The binder covered a patch of helices and loops on a response regulator transcription factor from Actinomycetes, a surface combining basic side chains, hydroxyl groups and an exposed aromatic ring. All structures and outcomes here were computed, and none came from an assay.

Target sequence: MRPPEPGPAPLTKREIEVLIGMSNGRSNAQIGAELFLSEDTVKTHARRLFRKLGAKDRAQAVAIGLRRGLIR

Starting minibinder: SDDRLEKLKEKLEEVGRRFGDGLKPYREAVRKVAYLRRSGASDEELYDELDELEEMKFDLGDYKKHYMELRKRLIEEERRRRQ

Folding the sequences together gives this model.
């Protein structure tokens, strides 16, 4: 049975890495260079993590991540 | 110059390494999901495994595409230097 839904779905390791990059002010292109991924693939990870957090954009995603202790 | 060519070669090697390193974990994840489904696991019980599998698939596809693109650039840069 699935647990209650008060929190978001868990982020994958890659989604956390992308969120950390966002919190450090890196663009999707810069995050891609660090991870050796294309910018388009980073955008895919960003869309997935935004959906999981219920965030409408990267600023809100970072705020939620910090508030919930997913990143520092 | 040699600097640009060397940086392309280094990036090509790293992207290729990441692709190769991802193949075995991906195959293992596919086998794990198949085993767990045969054992009666529901999709909800497999959410984390399926989510991770999808991520591996995206990254592997991207590494392969990126490798092909970098190889093309390397060939073009080597051809330019012969002129």

The binder's first helix leaned on the target's Phe36. Its second helix ran acidic side chains past the target's Arg14, Arg48 and Lys52 and the loop carrying Leu37 and Ser38. Each trial made replacements in the working design, the best binder so far, and was compared with it.

Trial 1 was E55M+D62N+H66L. The binder's Glu55 had hydrogen-bonded to the target's Thr12 and paired with Arg48, Asp62 had hydrogen-bonded to Ser38 and Thr41, and His66 had grazed Phe36. Applied to this binder, the set was predicted to be detrimental to binding. No reliable pose emerged. The loss of two carboxylates was a possible cause, but the replacements could not be separated.

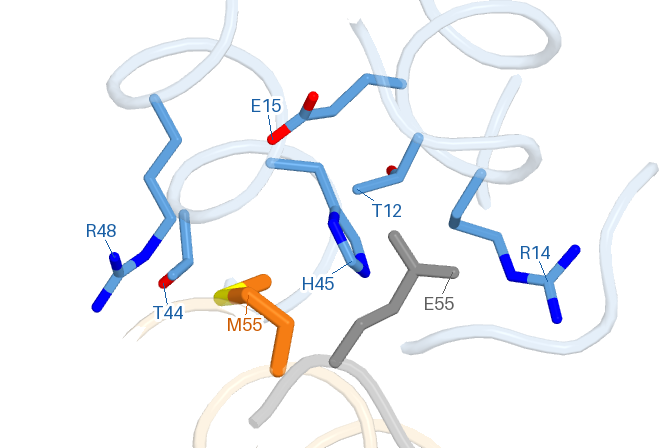
E55M beside target Thr12, Arg14, His45 and Arg48, with the old side chain gray, the new one orange and target residues blue. Only one of the repeated predictions is pictured each time, with dashes for its possible hydrogen bonds; the text goes by what most predictions agree on, which may be fewer bonds.

Trial 2 was Y47H, at a binder tyrosine that had only brushed the target's Lys52. The variant was predicted to bind about as strongly as the working design and was not kept. Histidine made no lasting contact, while the binder's Glu52 settled against target Thr12. The tyrosine had apparently contributed little.

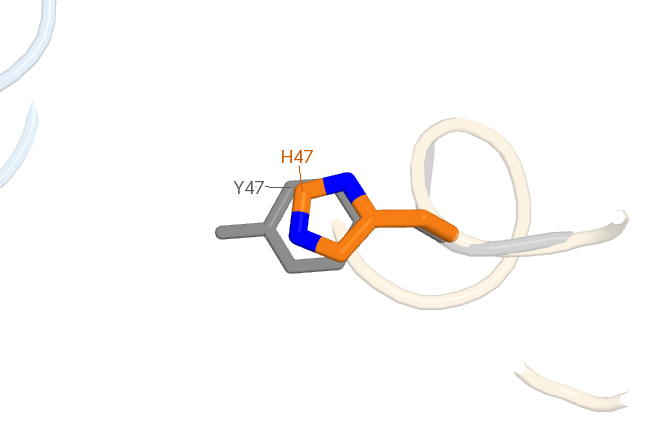
Y47H with the two binders superimposed and no target residue near enough to draw.

Trial 3 was R18A+Y47I+D62K. The binder's Arg18 had rested on target Phe36 and hydrogen-bonded to the Leu35 backbone, Tyr47 had lain at the edge by Lys52, and Asp62 had engaged Ser38 and Thr41. If these replacements were made, binding would be expected to be severely compromised. The complex could not be modelled with confidence. Lysine cannot accept hydrogen bonds as aspartate does, though removing the arginine may also have mattered.

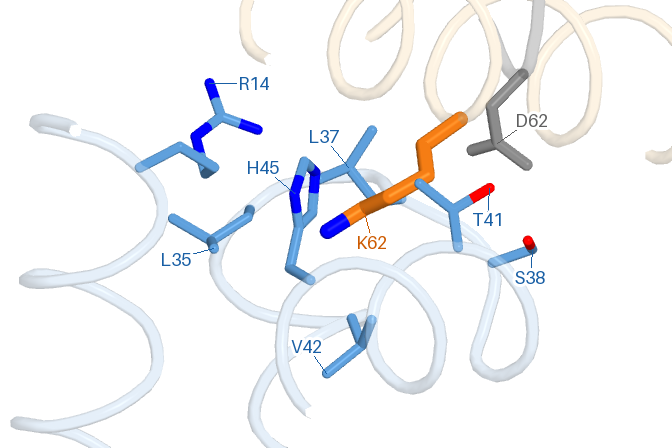
D62K, superimposed on the working design, near target Leu37, Ser38 and Thr41.

Trial 4 was R18Y+E55Q+D59P. Binder Arg18 had touched target Leu35 and Phe36, and Glu55 had reached Thr12 and Arg48. Binder Asp59 had formed a salt bridge with Arg14 and a hydrogen bond with His45. With these replacements, the complex was expected to form far less readily. No dependable pose was found. Proline was a plausible culprit, since it removed those side-chain bonds and tends to disrupt helices, but it was not tested alone.

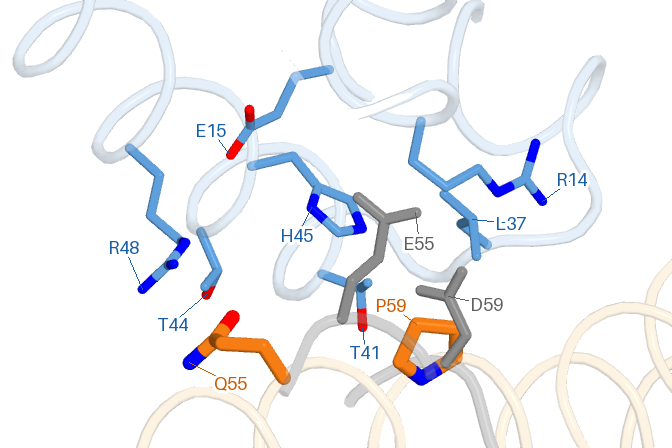
E55Q and D59P facing target Arg14, His45 and Arg48.

Trial 5 was D48F+D51W+F58W. On the binder, Asp48 had skimmed the target's Pro10, Asp51 had paired with the target's Arg48 and Lys52, and Phe58 had rested on Thr44. With the set applied, predicted binding was reduced. The variant had no trustworthy placement. Large rings may have crowded this polar region, and tryptophan could not supply the lost salt bridges.

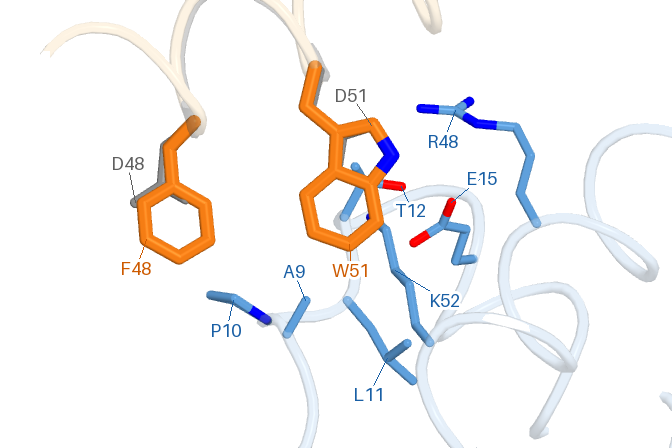
D51W and D48F, superimposed on the working design, near target Pro10, Arg48 and Lys52.

Trial 6 was D48Y+E52D+D62L. Binder Asp48 and Glu52 had made glancing contact with target Pro10 and Thr12, respectively, whereas Asp62 had been bonded to Ser38 and Thr41. Relative to the working design, the combination seemed to strongly disfavor complex formation. The model gave no convincing pose. Position 62 had the most contacts to lose, although this trial could not assign the cause.

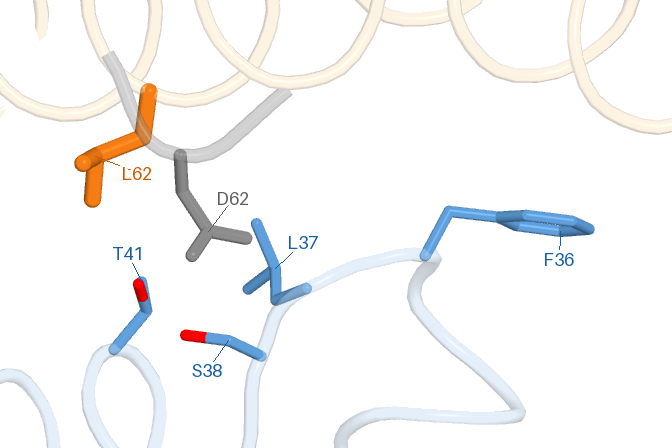
D62L beside target Phe36, Leu37, Ser38 and Thr41.

Trial 7 was E55Q alone. Besides its bonds to target Thr12 and Arg48, the binder's glutamate had touched Arg14 and His45 and sat close to the like-charged Glu15. The replacement was predicted to be neutral for binding, and the working design stayed. Glutamine kept the Thr12 hydrogen bond, added one to Glu15 and lay against His45 and Arg48, while binder Asp51 lost its backbone hydrogen bond to Arg48. Relief from repulsion may have offset the lost salt bridge. This made E55Q an unlikely sole cause of the drop in trial 4.

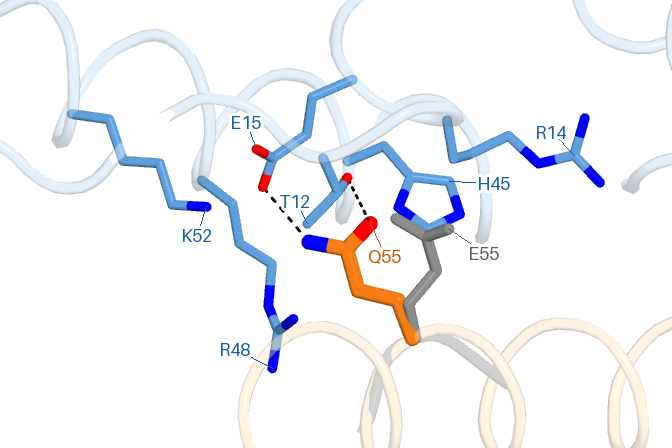
E55Q among target Thr12, Glu15, His45 and Arg48.

Trial 8 was E14D, at a glutamate in the binder's first helix that had lain against target Phe36. The variant was predicted to bind less strongly. Its position on the target was uncertain. The charge was unchanged, so the shorter side chain may have covered the ring less well, or aspartate's lower helix propensity may have loosened the fold.

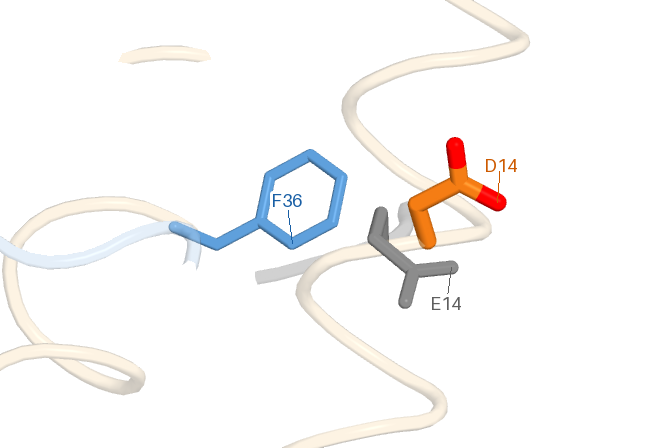
E14D next to target Phe36.

Trial 9 was D59K. The binder's aspartate had paired with target Arg14, hydrogen-bonded to His45 and touched Leu37. If this replacement were made, binding would be expected to weaken greatly. No credible complex was obtained. Lysine likely turned attraction to Arg14 into repulsion. Together with the proline variant, this pointed to a need for the carboxylate.

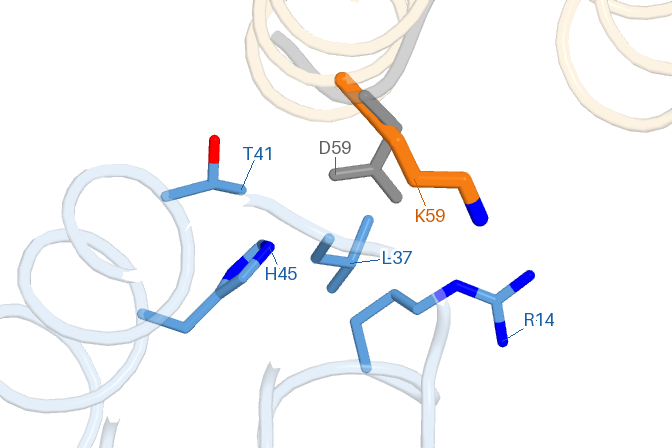
D59K near target Arg14, Leu37, Thr41 and His45.

Trial 10 was D62L alone. Binder Asp62 had nestled against target Leu37 and hydrogen-bonded to the Ser38 backbone and the Ser38 and Thr41 hydroxyls. The complex was expected to form much less readily, and again no pose was reliable. Leucine is similar in shape to aspartate but cannot make those bonds, so it probably left the target's polar groups without a partner. This replacement could have accounted for trial 6 by itself.

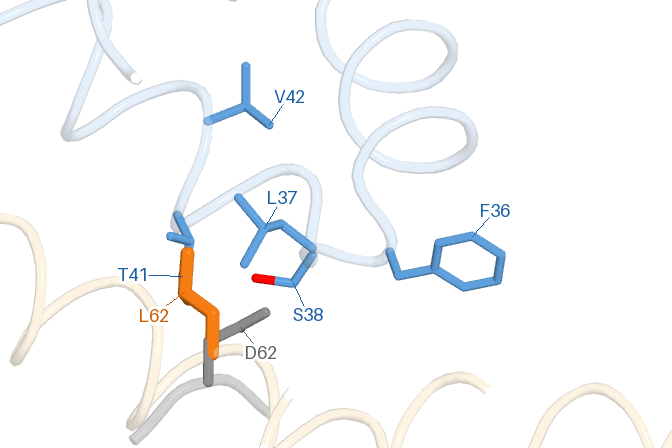
D62L, superimposed on the working design, by target Leu37, Ser38 and Thr41.

Trial 11 was H66W, where the binder's histidine had made only slight contact with target Phe36. With H66W applied, modelled binding was greatly enhanced, and the variant became the working design. Tryptophan packed against Ala33 and Phe36. Binder Leu70 also reached Phe36, and binder Arg18 gained a salt bridge to Glu17. Farther along, binder Asp51 lost target Lys52, and Glu55 and Phe58 no longer leaned on Thr12 and Thr44. The broad indole ring probably buried enough nonpolar surface to outweigh those losses.

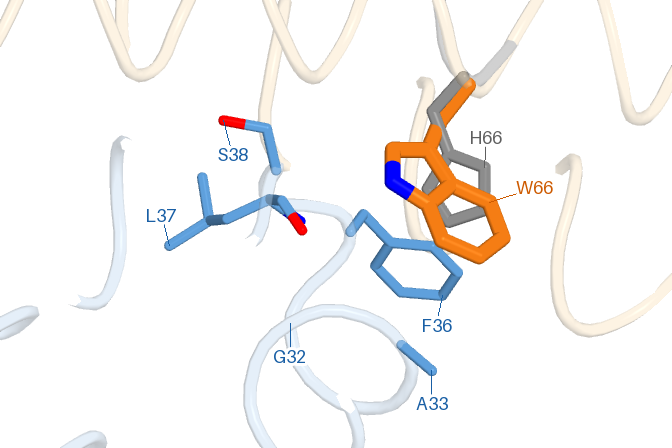
H66W, with the two binders superimposed, beside target Ala33 and Phe36.

Trial 12 was D43K+E55G+F58L. Binder Asp43 had had no steady partner, Glu55 had touched target His45 and paired with Arg48 while near Glu15, and Phe58 had just reached Thr41. Relative to the working design, the set seemed to favor complex formation, and it was carried forward. Lys43 made no stable contact, Gly55 barely met His45 and Arg48, and Leu58 packed on Thr41 and Thr44. Binder Glu52 took up a salt bridge to Arg48, while Leu70 left Phe36. A snugger leucine and less repulsion from Glu15 were both possible reasons, but neither was isolated.

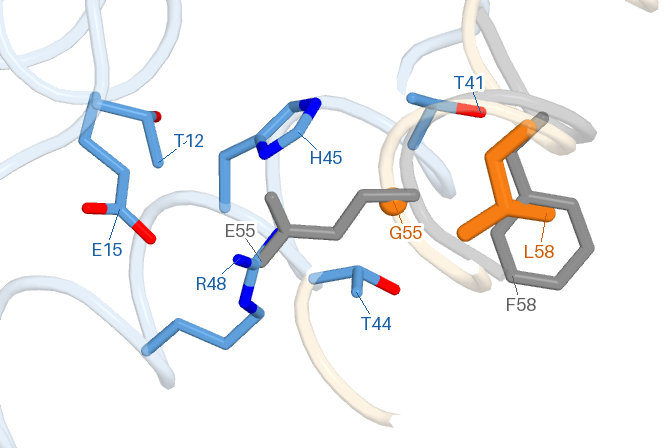
E55G and F58L opposite target Thr41, Thr44, His45 and Arg48.

Trial 13 was R18Q+Y47D+D62I. Binder Arg18 had by then paired with target Glu17, close to the like-charged Arg14. Tyr47 had rested on Pro4, and Asp62 had kept its bonds to Ser38 and Thr41. The set was predicted to be highly detrimental to binding and yielded no well-defined pose. Isoleucine probably shared leucine's inability to hydrogen-bond at position 62, though the other replacements may have contributed.

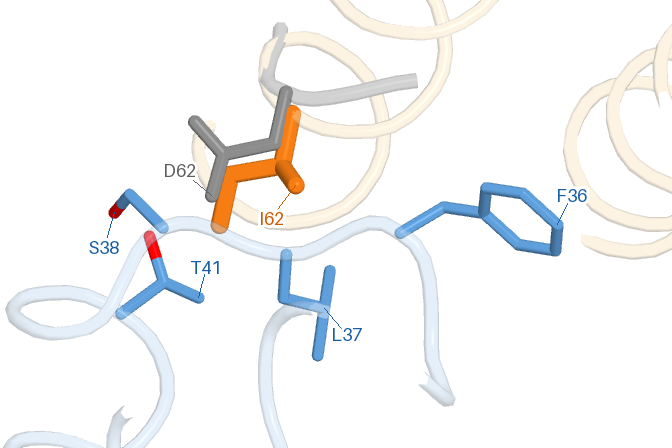
D62I, superimposed on the working design, near target Leu37, Ser38 and Thr41.

Trial 14 was D48N+D51E+E54D. The binder's Asp48 had grazed the target's Arg51, its Asp51 had paired with the target's Arg48 and Arg51, and its Glu54 had had no regular contact. The variant was predicted to bind more strongly and became the working design. Asn48 had no steady partner. Glu51 kept both salt bridges and added a backbone hydrogen bond to target Arg48, and Asp54 paired with that arginine as binder Glu52 let go. The carboxylates may have been better placed around the arginines, but the credit belonged to the set.

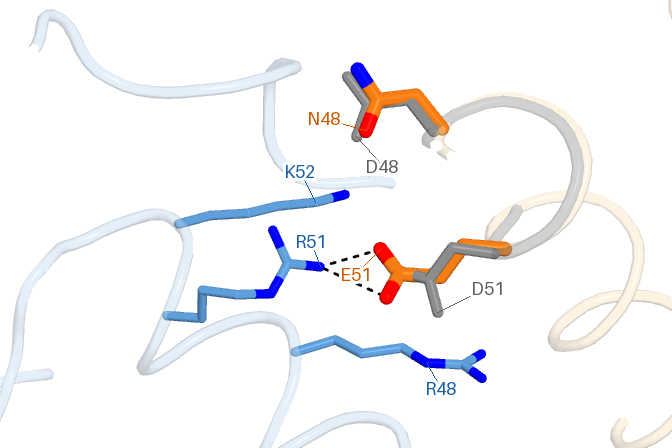
D51E and D48N near target Arg48, Arg51 and Lys52.

Trial 15 was W66G, at the binder tryptophan that had covered target Ala33 and Phe36. If this replacement were made, binding would be expected to suffer, so it was not kept. Glycine made no lasting contact. Binder Arg18 traded Glu17 for the Leu35 backbone, and Asn48 reached Pro10. Binder Glu51 lost its packing and backbone bond with Arg48 and came near Glu15. The result supported the inference that a large ring at position 66 helped seat the binder, although glycine may also have weakened the helix.

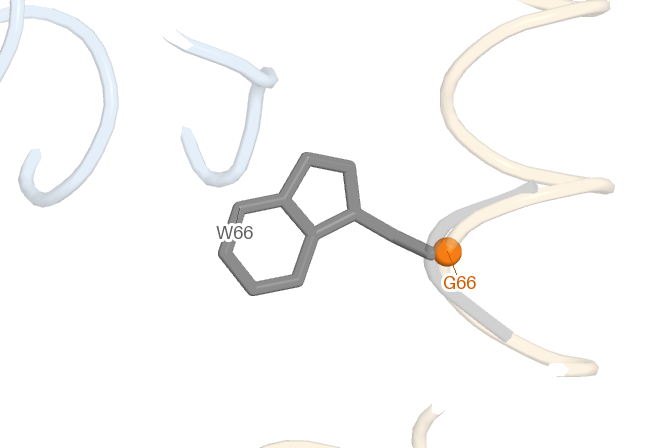
W66G with the two binders superimposed and no target residue within drawing range.

Trial 16 was E52K, at a binder glutamate that had rested on target Thr12. The complex was expected to form about as readily, and the working design was unchanged. Lysine found no steady partner. Tolerance of a charge reversal suggested that this position was peripheral.

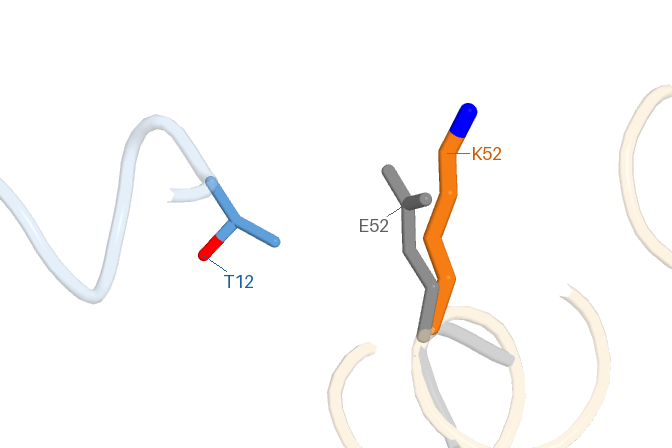
E52K near target Thr12.

The best design overall came from trial 14 and carried D43K+D48N+D51E+E54D+E55G+F58L+H66W. It was predicted to bind far better than the starting binder, with a confidently modelled interface.

Final minibinder: SDDRLEKLKEKLEEVGRRFGDGLKPYREAVRKVAYLRRSGASKEELYNELEELDGMKLDLGDYKKWYMELRKRLIEEERRRRQ

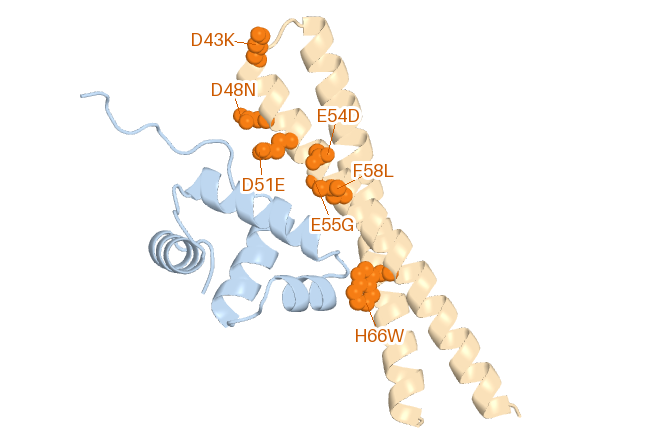
The whole final complex, with the target pale blue, the binder pale orange and side chains that differ from the start as orange spheres.

The predictions favored a binder that covered the target's Phe36 and held precise polar contacts beside it. Tryptophan at binder position 66, over Ala33 and Phe36, gave the clearest gain. Binder Lys11, Glu14, Val15, Arg18 and Tyr63 completed the cover, and shortening Glu14 was unfavorable. Aspartate was favored at binder position 59, facing target Arg14 and His45, and at 62, facing Ser38 and Thr41. Every variant that replaced either fared worse, with lysine at 59 and leucine at 62 each sufficient for a large predicted loss.

With less certainty, because they arrived in groups, the predictions favored acidic side chains at binder positions 51 and 54 near the target's Arg48 and Arg51, and leucine at 58 against Thr44. Binder positions 47, 52 and 55 tolerated the single replacements tried. The changes to avoid were losing either central aspartate, stripping side-chain cover from Phe36, and introducing large rings together at binder positions 48, 51 and 58.